Design review: a nanobody against a Bacillales thioredoxin-like fold protein

A phenylalanine held between two glycines is the most distinctive feature of this site. It sits in a loop of the target, a thioredoxin-like fold domain-containing protein from Bacillales, and offers a large aromatic face to a binder. Around it lie greasy strand residues, a few backbone groups open to hydrogen bonding, and charged side chains of both signs. The binder is a nanobody, which reaches its target mainly through three variable loops, CDR1, CDR2 and CDR3. Both the structures and the shifts in binding described here are computed by a model that judges predicted interfaces; none of it is measured. Residues are numbered sequentially along each chain.

Target sequence: MNKNDLIEIFPSVVTNQTDCCDSDNNSEEGCCEESNQFFEESLELKEQLKEHFDKLVNVHLYNYELSMDRVLAQKKLSQLIQERGFGNISEDSVLRYVTPAVVVNGTLVSFATKPQMESVLKVLNK

Starting nanobody sequence: QVQLVESGGGLVQAGGSLRLACIASGRTSDLFAMAWFRQAPGKEREFVAAILWRRGYAYYGESVKGRFTISRDNAKNTVYLQMNRLKPEDTAVYFCAATDNSSLYLTGPGDYNFWGQGTQVTVSS

In the target, the phenylalanine is F86, between G85 and G87. The starting nanobody is the first reference. The model does not place it on the target with confidence, so its contacts cannot be listed residue by residue, and the same applies to each variant below unless contacts are given.

Variant 1. What R54Y and Y57D in CDR2, together with L106D in CDR3, do, basically, is reduce predicted binding. The reference stands. The substitutions remove a positive charge at 54, swap an aromatic ring for an acid at 57, and put a second acid in place of a greasy leucine at 106. The added negative charge may be unwelcome, but with no dependable contacts and three changes at once, none can be singled out.

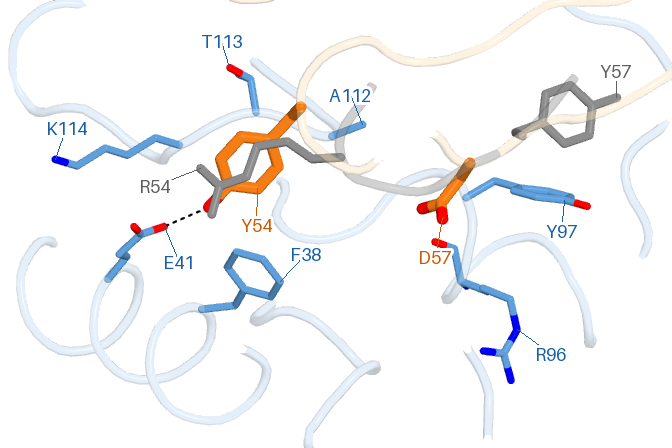
Close-up of R54Y and Y57D, with the old side chains gray, the new ones orange and the target's residues, among them F38, E41 and Y97, blue. Only one of the repeated predictions is pictured each time, with dashes for its possible hydrogen bonds; a bond that most other predictions lack is treated as absent in the text.

Variant 2. Applied to the reference, R54D and G56T in CDR2 with Y105Q in CDR3 are predicted to disfavor binding. None is carried forward. D54 reverses the charge of the arginine, T56 adds a side chain where glycine has none, and Q105 gives up an aromatic ring. The charge reversal is the most drastic of these chemically, though the variant does not show which change matters.

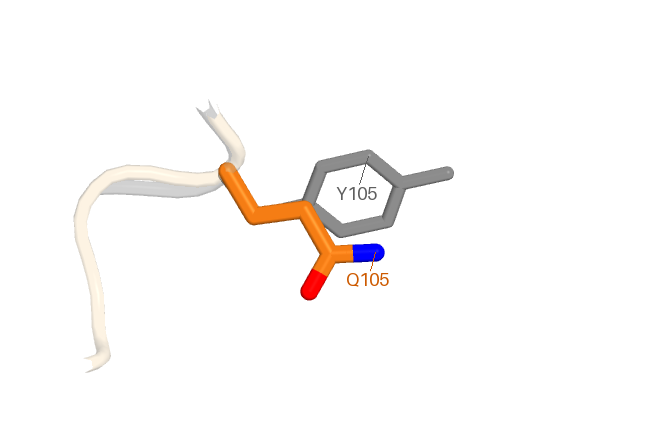
Close-up of Y105Q, with the old binder laid onto the new pose and no target residue near enough to be drawn.

Variant 3. The binder is altered by R54L alone, in CDR2, and its predicted grip on the target is thereby loosened. The reference keeps R54. Leucine is greasy and uncharged, so the likely loss is the arginine's positive charge. That remains an inference, since the model gives no dependable contact for either side chain.

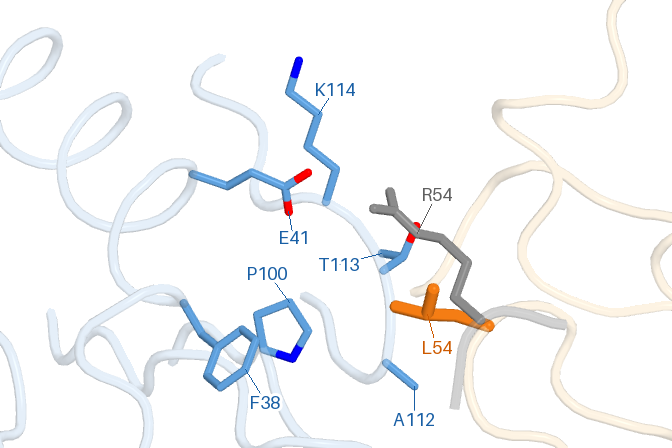
Close-up of R54L beside the target's F38, E41 and P100.

Variant 4. The modeled complex suggests that Y57I, a single substitution in CDR2, loosens binding to the target relative to the reference. Y57 is retained. Isoleucine is still greasy but has neither the aromatic ring nor the hydroxyl of tyrosine, so greasiness alone is probably not enough here.

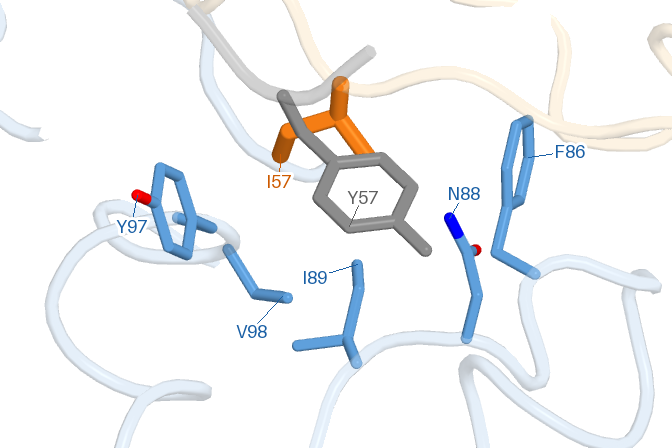
Close-up of Y57I beside the target's F86, I89 and Y97.

Variant 5. Shown here is the binder carrying Y57F, which is predicted to underperform the reference in binding the target. Y57 stays again. This is the gentlest change possible at the position: the ring remains and only the hydroxyl goes. The hydroxyl therefore seems to matter in the model, although no resolved contact shows what it does.

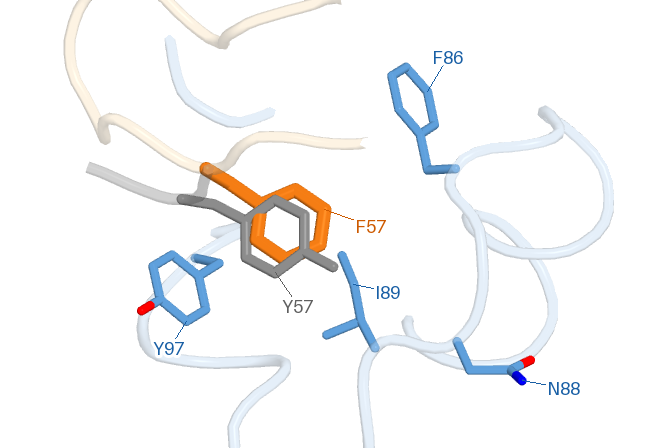
Close-up of Y57F beside the target's F86, I89 and Y97.

Variant 6. F32Y, within the CDR1 part of the binding region, is predicted to disfavor binding to the target. The reference keeps F32. The substitution adds one hydroxyl to an aromatic ring, and the extra group may simply fit poorly. Without a trustworthy placement, the contacts cannot confirm it.

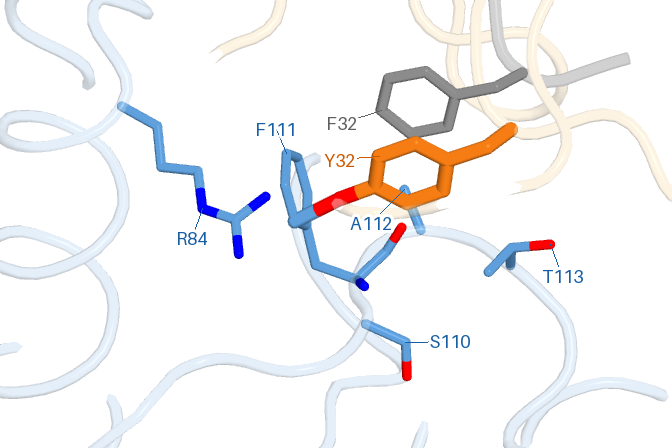
Close-up of F32Y beside the target's S110, F111 and T113.

Variant 7. What R54V does, basically, is reduce predicted binding. R54 remains in the reference. Valine is shorter than arginine and uncharged, so the loss again fits a need for positive charge at this CDR2 position, or for the length that carries it.

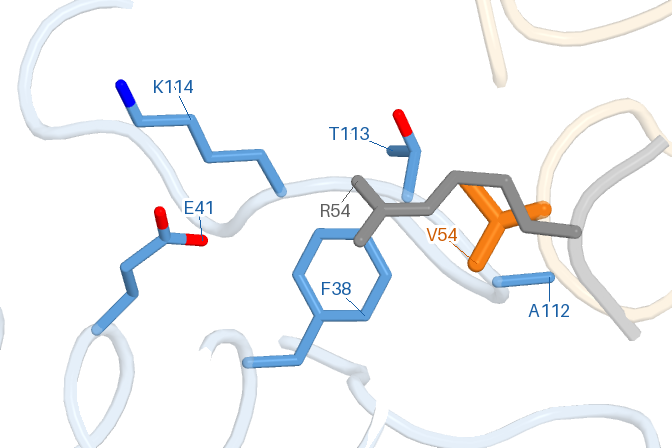
Close-up of R54V beside the target's F38 and E41.

Variant 8. Applied to the reference, R54Y in CDR2 with S102G and Y105P in CDR3 is predicted to disfavor binding. All three are dropped. Tyrosine is large but lacks arginine's charge, glycine removes the serine hydroxyl, and proline restricts the backbone as well as removing a ring. Any of these could contribute, and the variant cannot separate them.

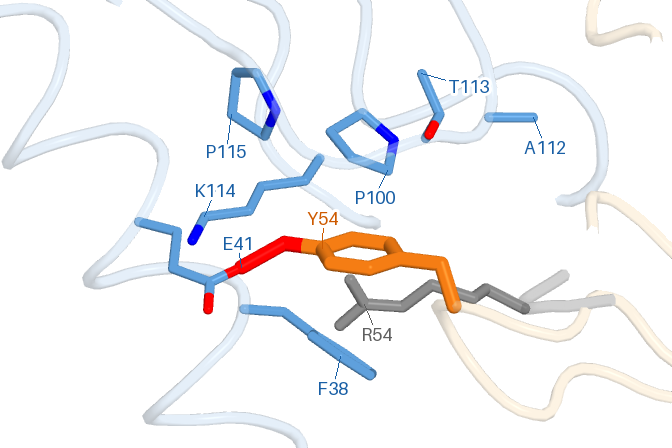
Close-up of R54Y beside the target's F38, E41 and P100.

Variant 9. The binder is altered by R54Y and R55E in CDR2 and L106S in CDR3, and its predicted grip on the target is thereby loosened. The reference is unchanged. Two neighboring positive charges disappear, one of them replaced by a negative charge, while S106 is smaller and more polar than leucine. The swing in charge is a plausible cause, but not an isolated one.

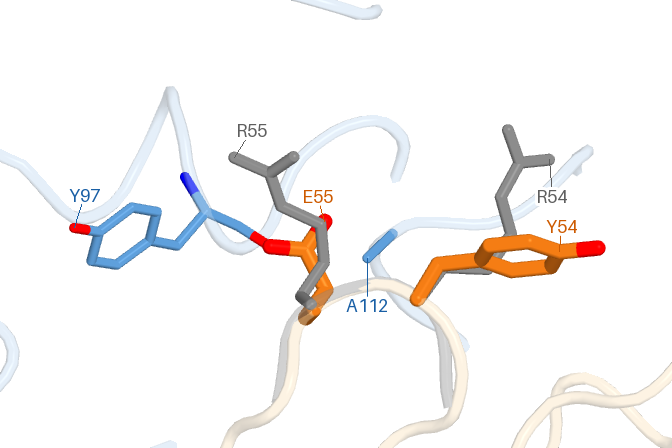
Close-up of R54Y and R55E, with the old binder laid onto the new pose, beside the target's Y97 and A112.

Variant 10. The modeled complex suggests that G56R and Y57F in CDR2, with L106F in CDR3, loosen binding to the target relative to the reference. None is kept. R56 places a long charged side chain where there was only glycine, F57 lacks the tyrosine hydroxyl, and F106 is bulkier than leucine. Added size may be part of the trouble, but the three effects are mixed.

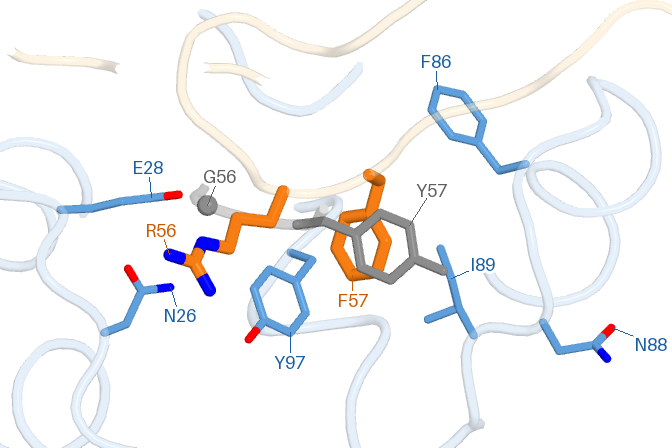
Close-up of G56R and Y57F beside the target's E28, F86 and Y97.

Variant 11. Shown here is the binder carrying R54F, R55H and G56A in CDR2 and S103K in CDR3, which is predicted to underperform the reference in binding the target. The reference stands. F54 has no charge, H55 is a weaker base than arginine, A56 adds a small side chain, and K103 brings a new positive charge. The weakened charge at 54 and 55 is one possible reason among several.

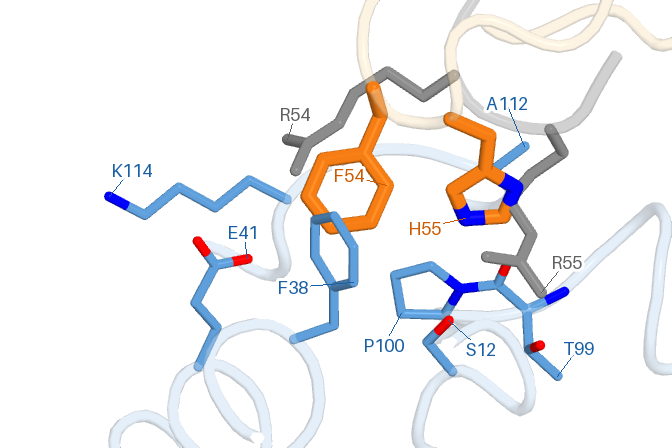
Close-up of R54F and R55H beside the target's S12, F38 and E41.

Variant 12. Y105R, a lone substitution within the CDR3 part of the binding region, is predicted to favor binding to the target. It becomes the new reference. The model now also places the binder with confidence. Yet R105 makes only marginal contact with the target's R84 and F86, and R84 carries the same positive charge. The contacts do not explain the gain.

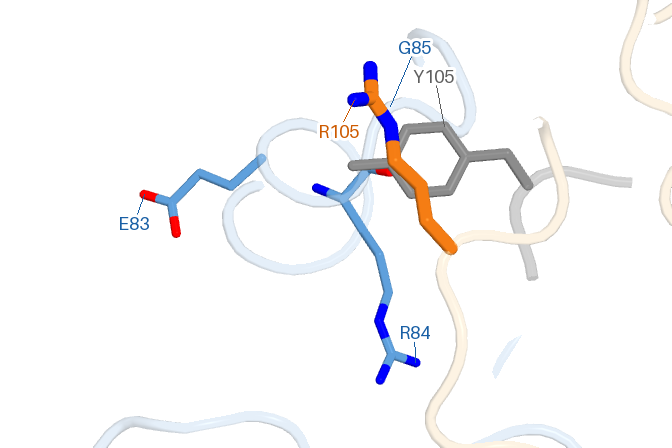
Close-up of Y105R beside the target's E83, R84 and G85.

Variant 13. What F32H in CDR1, L52W and R55K in CDR2, and L106I in CDR3 do, basically, is boost predicted binding. All four join Y105R in the reference. F32 rests against the target's F111, A112 and T113; H32 keeps the first two and adds a hydrogen bond to the backbone of F111. L52 touches F86 and F111, whereas W52 also covers I81, I89, Y97 and A112. R55 hydrogen-bonds to the backbone of V13, R96 and T99 and lies against Y97 and A112; K55 keeps all of this and adds a hydrogen bond to S12. I106 meets F86 just as L106 does. Elsewhere, the binder's S102 gains contact with S110. The added polar contacts may help, but credit is shared among the four substitutions.

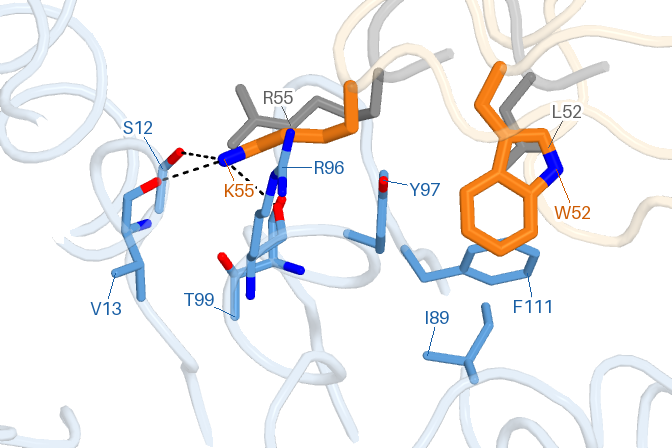
Close-up of L52W and R55K beside the target's S12, Y97 and F111.

Variant 14. Applied to the reference, K55Q in CDR2 with S102T and L104S in CDR3 is predicted to disfavor binding strongly. None is carried forward, and the confident placement is lost. In the reference, K55 hydrogen-bonds to S12 and to the backbone of V13, R96 and T99, and S102 hydrogen-bonds to the backbone of V109 while touching S110. L104 only grazes R84. Glutamine is polar but uncharged, so losing the lysine's charge may hurt, though the other two changes could share the blame.

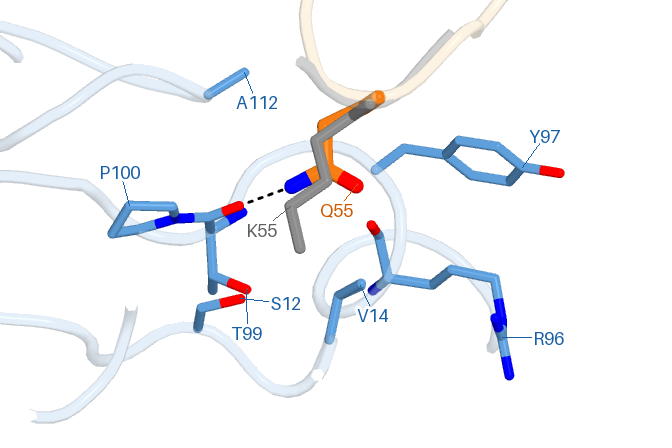
Close-up of K55Q beside the target's S12, R96 and Y97.

Variant 15. The binder is altered by L31P in CDR1 and by R54A and Y57V in CDR2, and its predicted grip on the target is thereby greatly loosened. The reference stands. There, R54 forms a salt bridge with the target's E41 and rests against F38 and P100, Y57 lies against F86, I89 and Y97, and L31 has only a slight contact with T113. Alanine cannot form the salt bridge and valine has no aromatic ring, which plausibly accounts for much of the loss, although the shares are unknown.

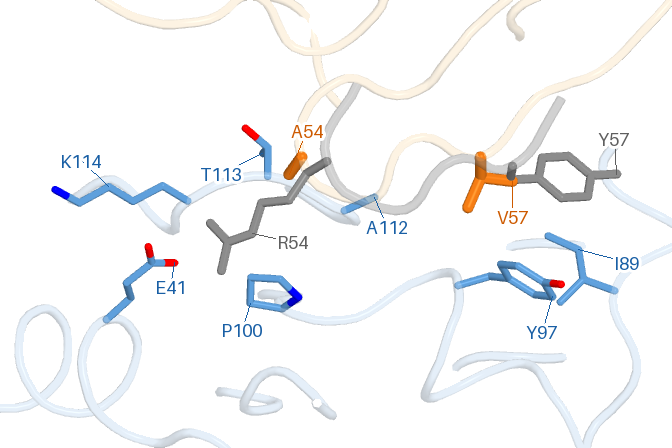
Close-up of R54A and Y57V beside the target's E41, I89 and Y97.

Variant 16. The modeled complex suggests that D30G in CDR1, K55L in CDR2 and S103A in CDR3 loosen binding to the target considerably relative to the reference. K55 and the other two residues are retained. K55 is the well-connected one, with its hydrogen bonds to S12 and to the backbone of V13, R96 and T99. D30 grazes T113 and Q116, and S103 grazes R84 and V109. A leucine side chain cannot hydrogen-bond, a likely contributor, but K55L is not tested apart from the others.

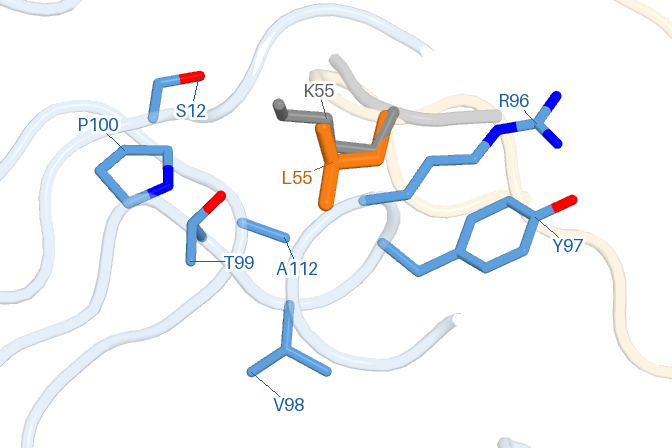
Close-up of K55L, with the variant laid onto the earlier design's pose, beside the target's S12, R96 and Y97.

Variant 17. Shown here is the binder carrying W52R, R54L and Y59W, all in CDR2, which is predicted to underperform the reference by a wide margin in binding the target. None is kept. W52 covers I81, F86, I89, Y97, F111 and A112, R54 holds E41 through a salt bridge, and Y59 rests against F86. The substitutions put a charge into a largely greasy contact and remove another from beside an acid. That mismatch may explain the loss, with Y59W's part unresolved.

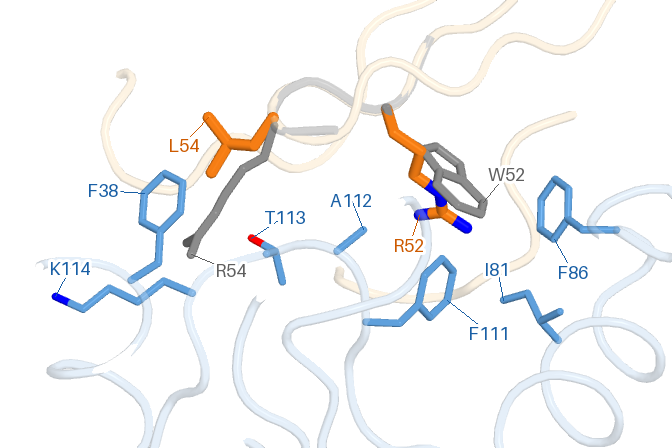
Close-up of W52R and R54L, with the variant laid onto the earlier design's pose, beside the target's F38, F86 and F111.

Variant 18. L31I in CDR1, W52L in CDR2 and L104F in CDR3, within the binding region of the binder, are predicted to favor binding to the target strongly. All three enter the reference. I31 loses the slight contact with T113, and L52 keeps only F86 from the broad surface W52 covers. F104, by contrast, moves from grazing R84 to lying against F111. Elsewhere, Y59 gains a hydrogen bond to the backbone of G85, S102 one to S119 and S103 one to R84, while H32 and K55 lose touch with A112. The new aromatic contact at F111 may help, but the gain cannot be assigned to one substitution.

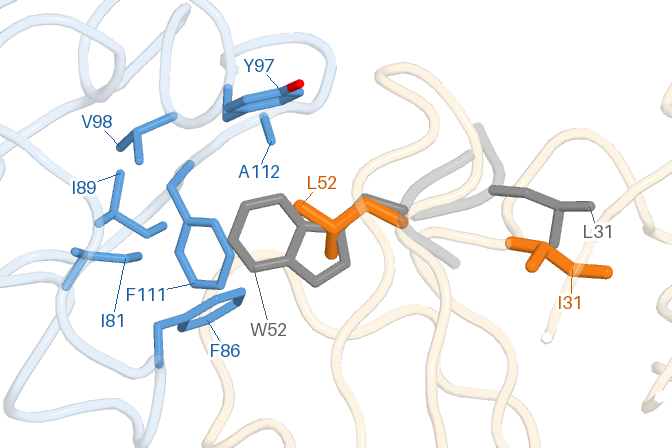
Close-up of L31I and W52L beside the target's F86, Y97 and F111.

The overall best design is this last reference. It carries L31I, F32H, R55K, L104F, Y105R and L106I relative to the start, with position 52 back to its original leucine. It is predicted to bind far better than the starting nanobody, and its interface is modeled with confidence.

Best design sequence: QVQLVESGGGLVQAGGSLRLACIASGRTSDIHAMAWFRQAPGKEREFVAAILWRKGYAYYGESVKGRFTISRDNAKNTVYLQMNRLKPEDTAVYFCAATDNSSFRITGPGDYNFWGQGTQVTVSS

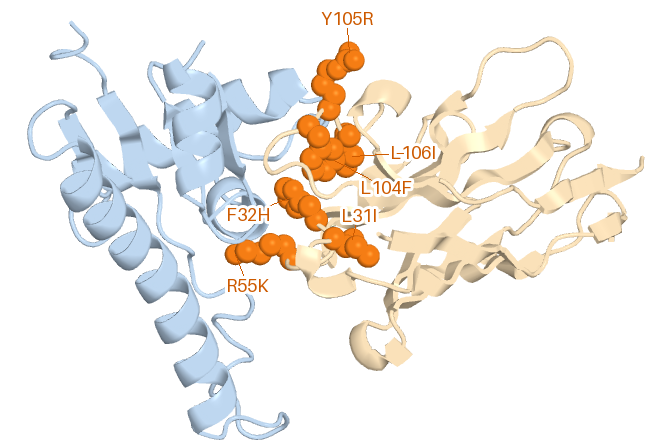
The whole complex of the best design, with the target pale blue, the binder pale orange and the side chains that differ from the start shown as orange spheres.

What this target wants, as far as the predictions show, is a CDR2 that combines charge with aromatic surface. The clearest case is 54. Arginine is favored there, R54L and R54V each lose on their own, and every other replacement sits in a losing group. The modeled salt bridge to E41 offers a reason. Position 57 favors tyrosine against F86, I89 and Y97; even Y57F loses alone, though the contacts do not show what the hydroxyl does. Position 55 appears to want a long, positively charged side chain near S12, R96, Y97 and T99. Lysine appears in the best design, while glutamate, histidine, glutamine and leucine all fall in losing groups, so this lesson is less certain.

At 52, reaching more of the target is not a guide in itself: tryptophan arrives in one improved group and leucine returns in a stronger one. Arginine there is best avoided, as are side chains in place of G56, though neither is tested alone. Y59 is worth keeping beside F86 and G87.

In CDR1, histidine at 32 suits the backbone of F111 in the model, while F32Y loses alone. In CDR3, arginine at 105 is the one isolated gain, still unexplained by its contacts. The predictions also favor small serines at 102 and 103, which hydrogen-bond around V109, S119, R84 and L108, an aromatic residue at 104 against F111, and a greasy, mid-sized residue at 106 against F86. Acidic or small polar replacements at 106 are best avoided, with the caution that they too are seen only in company.